# Antibody Fv variants against MJ0789

The site on MJ0789, an uncharacterized protein from Methanocaldococcus jannaschii, combines valine-rich strands with loops bearing acidic and basic side chains. A binder has to cover that greasy surface while compensating the polar groups it takes away from water. All structures and binding effects described here came from computation rather than measurement.

Target sequence: MKVKIDYDYENDNLLVYKEGAKSKKTLDLDDILIDFDENGDVVGIEILNASKLFNVDKYDLLKNLIKFEAVGKITKDLITLNIKLYLLRRKKEIIKESVVKGLNTIGLKEGEVVIG

Starting Fv: VH: EVQLVQSGAEVKKPGSSVKVSCKASGGTFSNYAYSWVRQAPGQGLEWMGGISPIFGTINYAQKFQGRVTITADESTSTAYMELSSLRSEDTAVYYCARTPLLLFKDPKSFGSWGQGTLVTVSS VL: NFMLTQPHSVSESPGKTVTISCTRSSGSIGNSYVYWYQQRPGSAPTTVIYRDSNRPSGVPDRFSGSIDSSSNSASLTISGLKTEDEADYYCQSTKGSVTYWVFGGGTKLTVL

Predicted structure:
């Protein structure tokens, strides 16, 4: 399965997903929705208001985004994600980061995870 | 295919050190945690320690604290375990194992084990 | 810290079903994922169950894993036992980090 990155310019939504994968559960972290399959693997992440969350121009998300990466730490009660967007502007790589926190409402297991 | 290939068997004298390597193929090296587990003859599996390169996290079993050093080299996709002040009771097969941290992009392997490295400590 | 307790040995006849338990001494079994490993004599371990109940590719569906919150335990169930299933079986979980492992003591399965 291939990972796709789609930016919806009109709605300012960034979608990163496994093509053809099935979602079983969704975790809602306010501006971020994370989809999981029946095995507990992440199959999609939707970032709402992405230009505002990362303080980045919408045209950069549309034209210059080359890589998505997220690392997370999960406790019984809390999930913390550090999300990195890699942009290529005038042949120079620029990294934009945001930290997102939310409640572990779907009972994800404690530990460290890498998304992307 | 995802594989962990370990360095070859070693014969060591008491008081010396051994460094075992574990070369990973398949997947992105840093998207996994790497654990070292040993098994003395006729005994069960004994966890020694683990490392997560991307998080910089290292944990050691209390029994081996002060004698074991676990490292990782992303440029060569290789994890290492070094055990110092060897004694005859350190004679065992030493395994590396890896667990994916990646929940999203790389479904190729879950819970892979290396082939094992026999370390014999004798005078 | 917690321990994972397994029976020392279990035995059963070919074609039958066996269940190997893995009981956590403190804290909830559900706090961390449970893994199951099979080790045949003279061989490296192989994973038969990951993240509580999932099978790696190539592991027969007669192997299943489950979690029982009321008894604070995990179980490996092998149905339709075959002679090649005779091996040592270990459960393993983590404490707070995927880099900190806790093993069960292991269970020898004999297929008579």
């Amino acid at each position: 399965m291939k990972v796709k990155i789609d930016y919806d310019y009109e709605n300012d939504n960034l979608l990163v997903y496994k093509e053809g994968a099935k979602s079983k559960k969704t975790l809602d972290l306010d501006d971020i929705l994370i989809d999981f399959d029946e095995n507990g693997d992440v199959v999609g992440i939707e970032i709402l208001n992405a230009s505002k969350l990362f303080n980045v121009d919408k045209y950069d998300l549309l034209k210059n985004l080359i890589k998505f990466e997220a690392v997370g730490k999960i406790t019984k009660d809390l999930i913390t994600l550090n999300i990195k967007l890699y942009l290529l502007r005038r042949k120079k790589e620029i990294i934009k980061e945001s930290v997102v926190k939310g409640l572990n409402t779907i009972g994800l297991k404690e530990g460290e995870v890498v998304i992307g | 295919e995802v594989q962990l290939v370990q360095s070859g068997a070693e014969v060591k004298k008491p008081g010396s050190s051994v460094k075992v390597s574990c070369k990973a193929s398949g997947g992105t090296f840093s998207n996994y945690a790497y654990s070292w587990v040993r098994q003395a003859p006729g005994q069960g599996l004994e966890w020694m320690g683990g490392i997560s390169p991307i998080f910089g996290t290292i944990n050691y079993a209390q029994k081996f604290q002060g004698r074991v050093t676990i490292t990782a080299d992303e440029s060569t996709s290789t994890a290492y375990m070094e055990l110092s002040s060897l004694r005859s009771e350190d004679t065992a097969v030493y395994y590396c194992a890896r667990t994916p941290l990646l929940l999203f992009k790389d479904p190729k392997s879950f819970g892979s084990w290396g082939q094992g490295t026999l370390v014999t400590v004798s005078s | 810290n917690f321990m994972l307790t397994q029976p020392h040995s279990v035995s059963e006849s070919p074609g039958k079903t066996v269940t190997i338990s893995c009981t956590r001494s403190s804290g909830s079994i559900g706090n961390s994922y449970v893994y199951w490993y099979q080790q045949r004599p003279g061989s490296a371990p192989t994973t038969v169950i990951y993240r509580d109940s999932n099978r790696p590719s190539g592991v027969p569906d007669r192997f299943s894993g489950s979690i029982d919150s009321s008894s604070n335990s995990a179980s490996l169930t092998i149905s339709g036992l075959k002679t090649e299933d005779e091996a040592d079986y270990y459960c393993q979980s983590t404490k707070g980090s995927v880099t900190y492992w806790v093993f069960g003591g292991g269970t020898k399965l004999t297929v008579l």

Binder residues carry H: for the heavy chain or L: for the light chain, and target residues have no prefix. Numbering is sequential along each chain. The parent sequence is the best design at the time of each trial. The first parent, the starting Fv, had no reliable modelled position on the target.

Trial 1. H:T99R, L:S32A and L:G96D changed CDR-H3, CDR-L1 and CDR-L3, at residues with no assignable contacts. The swaps seemed to leave predicted affinity as poor as before. The variant could not be placed reliably either, and the parent sequence was kept.

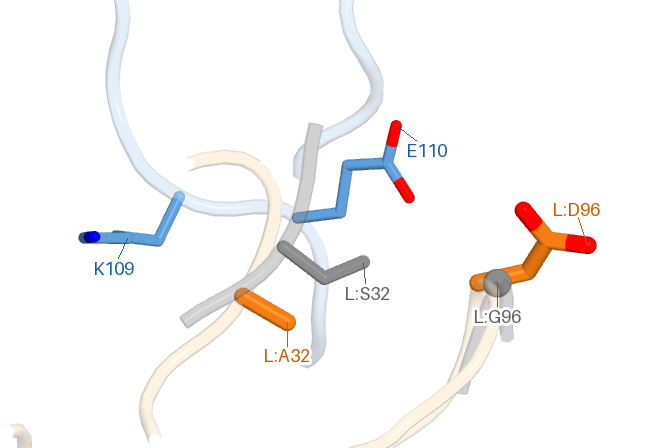
L:G96D and L:S32A are shown with target K109 and E110, with old side chains gray, new ones orange and target residues blue. These views use one predicted model apiece and draw its polar contacts as dashes; the text follows the consensus of the predictions, so the two can differ.

Trial 2. H:L102F enlarged a CDR-H3 leucine and L:Y33P replaced a CDR-L1 tyrosine, neither with known partners. Carrying these swaps, the binder was predicted to bind as poorly as the parent sequence. No trustworthy interface emerged, and both were dropped.

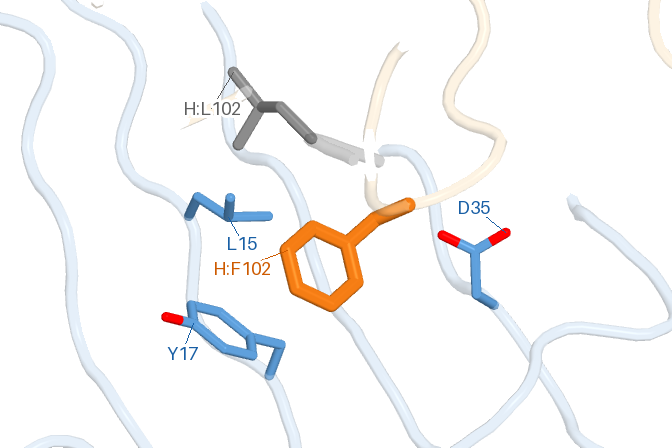
H:L102F is shown with target L15, Y17 and D35, with the binders overlaid.

Trial 3. H:F104L and H:P107S replaced an aromatic residue and a proline in CDR-H3, whose contacts were likewise undefined. Predicted binding under these swaps was improved, and the variant became the parent sequence. H:L104 settled against V3, V16, Y17, K18, V42, V43 and I115, while H:S107 made no lasting contact. Leucine may have fitted this largely hydrophobic pocket better than a rigid ring, or losing proline may have freed the loop. The trial did not separate these effects.

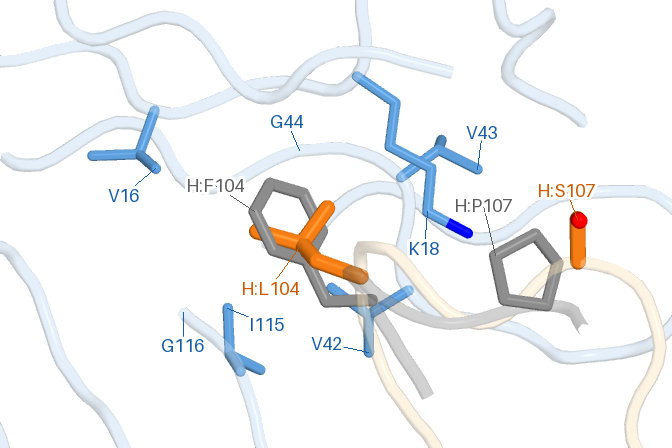
H:F104L and H:P107S are shown with target V16, K18, V42, V43 and I115.

Trial 4. H:I54W enlarged a CDR-H2 residue lying against V71 and V114, and H:K105E reversed the charge of a lysine that touched G116 and hydrogen-bonded to its backbone. With both in place, predicted binding fell, and neither was kept. The complex became too uncertain to interpret, although tryptophan may have been too bulky beside the valines.

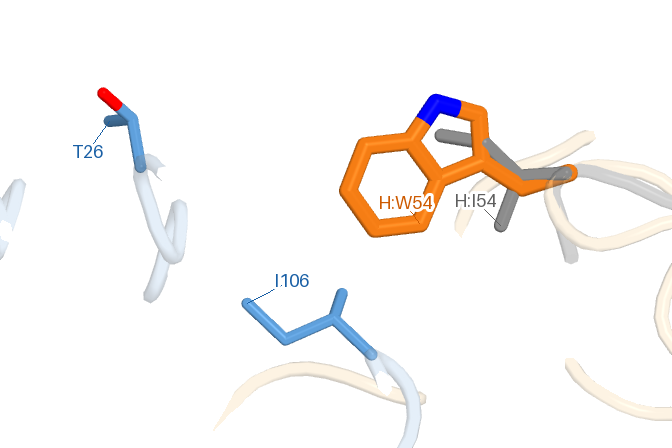
H:I54W is shown with target T26 and I106, with the binders overlaid.

Trial 5. H:L102F was paired with L:Y33G. H:L102 had rested on V113 and formed a main-chain hydrogen bond with V114, and L:Y33 had lain against K109. Against the parent sequence, the variant lost on predicted affinity and was discarded. It had no dependable binding geometry. Crowding at the strand or loss of the ring against K109 could have been responsible.

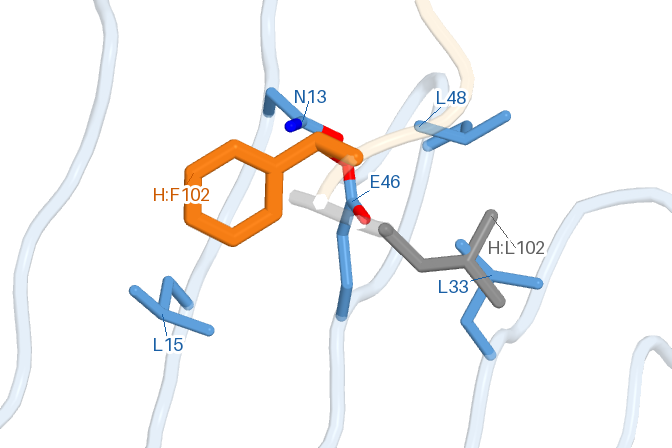
H:L102F is shown with target N13, L15, L33, E46 and L48, with the binders overlaid.

Trial 6. H:K105S alone shortened the lysine that reached the backbone of G116. The swap seemed to enhance predicted affinity greatly and was carried forward. The backbone of H:S105 hydrogen-bonded to K18, while H:L102 gained contact with G111 and L:V98 with E112. A small, neutral residue probably let the loop seat better and avoided placing positive charge near K18.

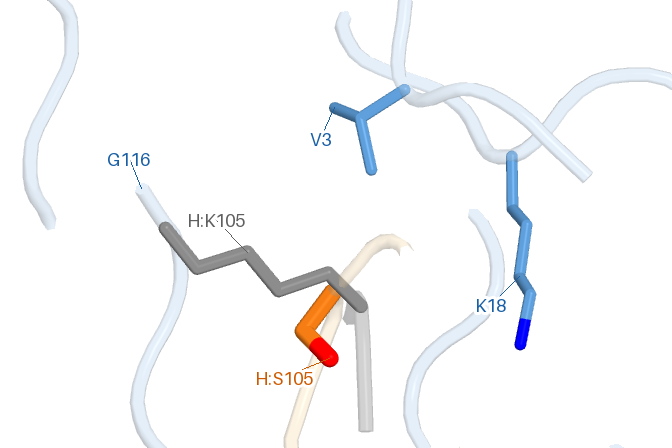
H:K105S is shown with target V3, K18 and G116.

Trial 7. H:S105D and H:K108E put acids in place of the serine bonded to K18 and a lysine that grazed N39. Carrying them, the binder was predicted to bind worse than the parent sequence, which was retained. H:D105 kept the K18 bond, and H:E108 found no steady partner. H:D106 gained contact with M1 and H:S109 bonded to D41, but the packing gained on G111 and E112 in trial 6 disappeared. Extra negative charge may have been unwelcome near D41.

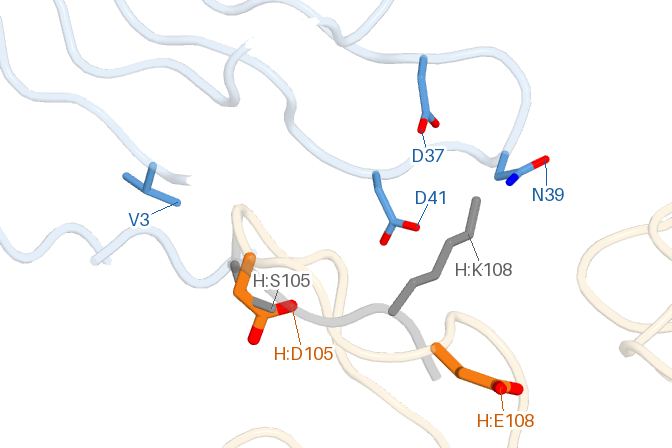
H:S105D and H:K108E are shown with target V3, D37, N39 and D41.

Trial 8. H:S105F, H:D106F and L:S32K replaced residues that hydrogen-bonded to K18, the V3 backbone and E110, respectively. Predicted binding under these swaps was severely impaired, and they were dropped. The binder could no longer be placed with confidence. Adjacent phenyl rings plausibly suited this polar stretch of loop poorly, though the light-chain swap may have contributed.

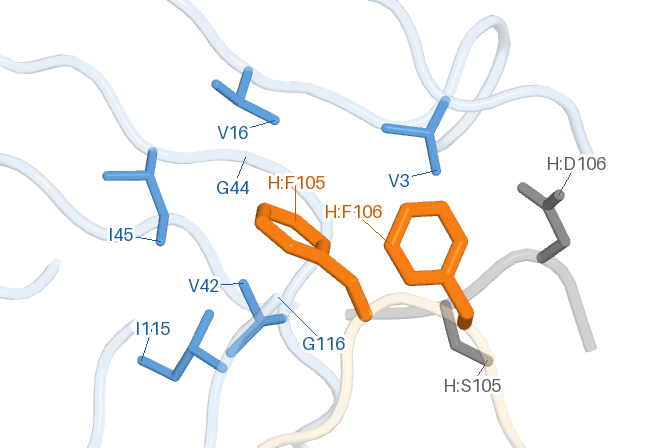
H:S105F and H:D106F are shown with target V3, V16, V42, I115 and G116.

Trial 9. H:L102G, H:K108E and L:V98A were made together. H:L102 had covered G111, E112 and V113 while pairing with the backbones of E112 and V114. H:K108 had grazed N39, and L:V98 had touched and hydrogen-bonded to E112. With these swaps in place, predicted binding fell sharply, so the parent sequence stayed. H:G102 only brushed V113 and V114, H:E108 had no stable contact, and L:A98 kept just its backbone bond. H:L101 took over the pairing with V114, suggesting that the loop slipped without the leucine side chain to hold it in register.

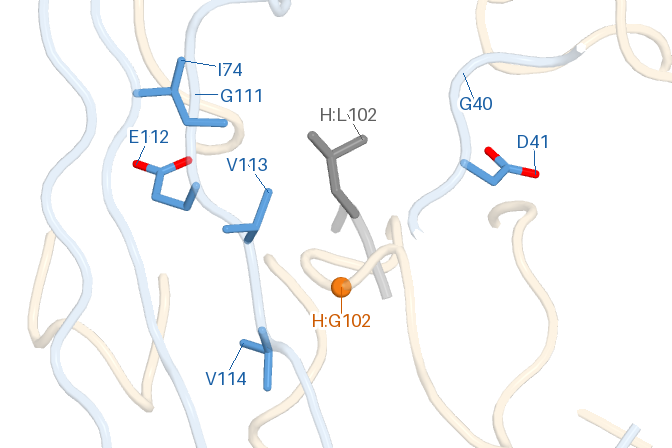
H:L102G is shown with target D41, G111, E112, V113 and V114.

Trial 10. H:F55N removed a CDR-H2 ring lying on V71, G72 and E112, and H:S105K restored lysine at the position bonded to K18. Against the parent sequence, the variant lost heavily on predicted affinity and was set aside. No reliable complex was obtained. Trial 6 suggested that the lysine was costly in itself, so the share due to H:F55N remained unknown.

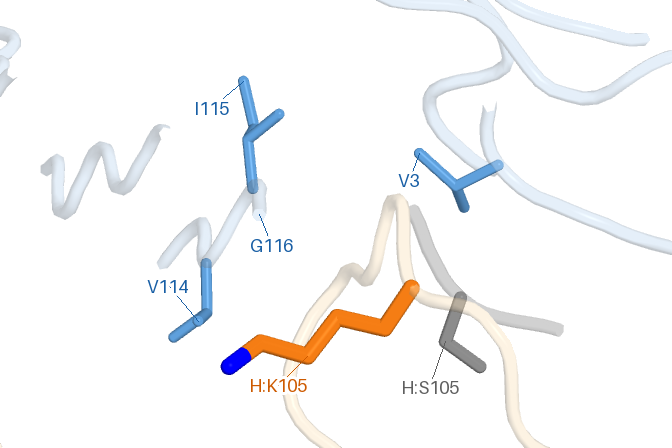
H:S105K is shown with target V3, V114, I115 and G116.

Trial 11. H:L102H, L:N31Q and L:S32Y changed the strand-pairing leucine, an asparagine paired with the E110 backbone, and a serine hydrogen-bonded to E110. The swaps seemed to diminish predicted affinity greatly and were not kept. The new contacts were unresolved. Polar histidine may have matched V113 poorly, or the larger light-chain residues may have crowded E110.

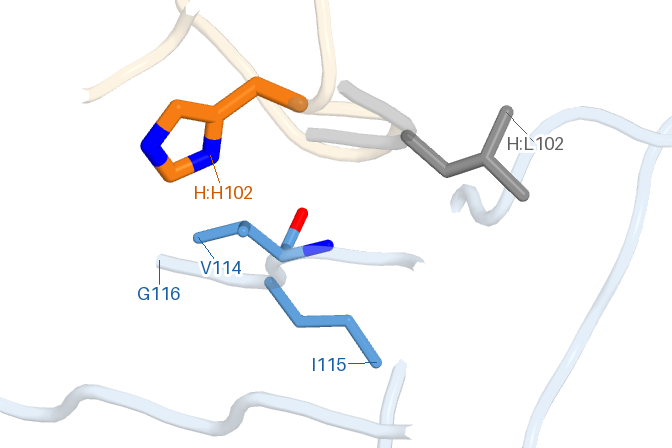
H:L102H is shown with target V114, I115 and G116, with the binders overlaid.

Trial 12. H:I54V, H:L104M and L:V98Y altered the isoleucine on V71 and V114, the leucine in the hydrophobic pocket, and the valine on E112. Carrying these swaps, the binder was predicted to bind better than the parent sequence and replaced it. H:V54 only skimmed the valines. H:M104 stayed in the pocket, trading contact with K18 for G44 and retaining a backbone bond to V114. L:Y98 kept its hold on E112 and extended over G111, which H:L102 no longer touched. Flexible methionine may have fitted the pocket more closely, and tyrosine may have covered the strand better, but no swap was tested alone.

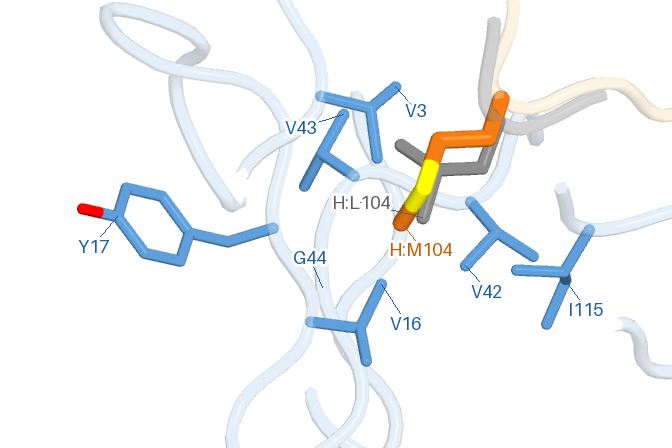
H:L104M is shown with target V3, V16, Y17, V42, V43, G44 and I115.

Trial 13. H:L102Y and H:K108R replaced the leucine on E112 and V113 and a lysine that by then had no steady partner. Predicted binding under these swaps was strongly impaired, and both were dropped. The model gave no credible placement. Since arginine preserved the charge at a noncontacting position, the bulky tyrosine was the likelier cause.

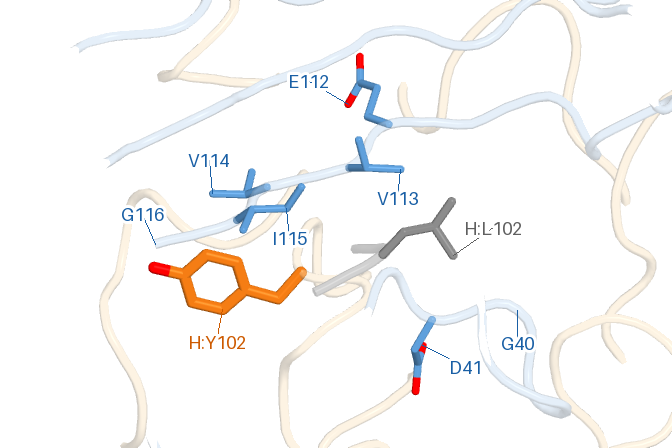
H:L102Y is shown with target G40, D41, E112, V113 and V114.

Trial 14. H:L102M, L:R51S and L:G96Y changed the same leucine, a CDR-L2 arginine that salt-bridged D41 and bonded to the N39 backbone, and a glycine whose backbone bonded to E110. With these in place, predicted binding fell steeply, and the parent sequence stood. H:M102 moved onto V114 and G116, L:S51 lost hold of the target, and L:Y96 merely brushed E110 and G111. H:L101 paired with V114 as in trial 9, so a slipped loop and lost polar anchors probably both mattered.

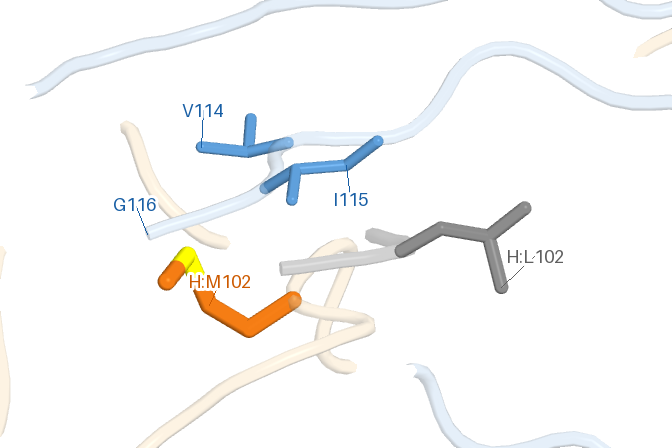
H:L102M is shown with target V114, I115 and G116, with the binders overlaid.

Trial 15. H:F55Y added a hydroxyl to the ring on V71, G72 and E112, and L:R51K replaced the arginine engaging N39 and D41. Against the parent sequence, the variant lost on predicted affinity and was not adopted. H:Y55 hydrogen-bonded to the G72 and K73 backbones but left V71, while L:K51 preserved the salt bridge and hydrogen bond. H:L102 lost its packing against E112, and H:M104 against G44. The new polar bonds may not have repaid the cost of desolvation and altered packing.

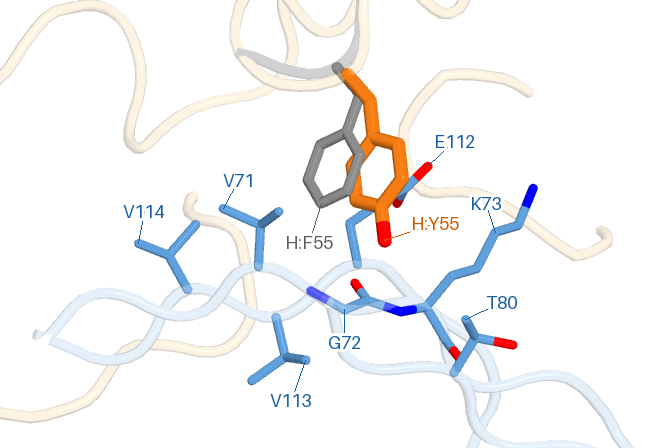
H:F55Y is shown with target V71, G72, K73 and E112.

Trial 16. H:L103N, L:Y33W and L:Y98R replaced a leucine whose backbone bonded to D41, the tyrosine on K109, and the tyrosine over G111 and E112. The swaps seemed to diminish predicted affinity by a wide margin and were discarded. With no dependable structure, the contacts could not explain which mattered most.

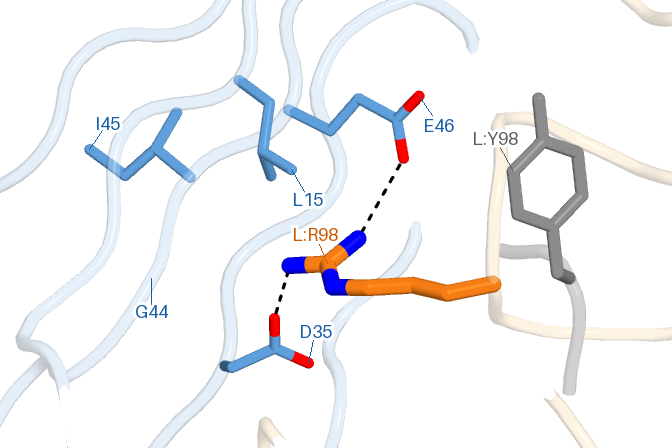
L:Y98R is shown with target L15, D35, G44, I45 and E46, with the binders overlaid.

The best design overall came from trial 12 and was predicted to bind far better than the start, with a confidently modelled interface. Its net swaps were H:I54V, H:F104M, H:K105S, H:P107S and L:V98Y.

Final Fv: VH: EVQLVQSGAEVKKPGSSVKVSCKASGGTFSNYAYSWVRQAPGQGLEWMGGISPVFGTINYAQKFQGRVTITADESTSTAYMELSSLRSEDTAVYYCARTPLLLMSDSKSFGSWGQGTLVTVSS VL: NFMLTQPHSVSESPGKTVTISCTRSSGSIGNSYVYWYQQRPGSAPTTVIYRDSNRPSGVPDRFSGSIDSSSNSASLTISGLKTEDEADYYCQSTKGSYTYWVFGGGTKLTVL

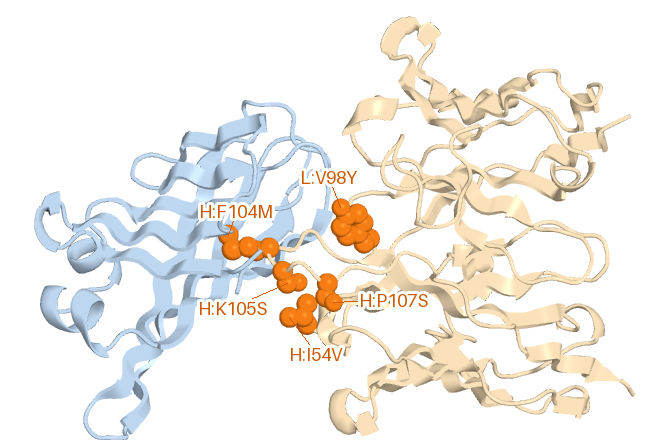
The final complex is shown with the target pale blue, the binder pale orange and side chains that differ from the start as orange spheres.

The predictions favored a CDR-H3 that paired its backbone with E112 and V114, with leucine at H:102 and a flexible hydrophobic residue, methionine or leucine, at H:104 in the pocket around V3, V16, V42 and I115. Small, neutral serine at H:105 was the only gain traced to a single swap. Around this core, the favored design placed H:F55 on V71, L:Y98 over G111 and E112, and L:Y33 on K109. It matched charges through H:D106 with K18, L:R51 with D41 and L:D52 with K109, and held E110 with the compact L:N31, L:S32 and L:G96. Although the evidence came mostly from combined swaps, the predictions argued against replacing H:L102, putting charge or bulk at H:105, making H:55 more polar, or enlarging the residues around E110.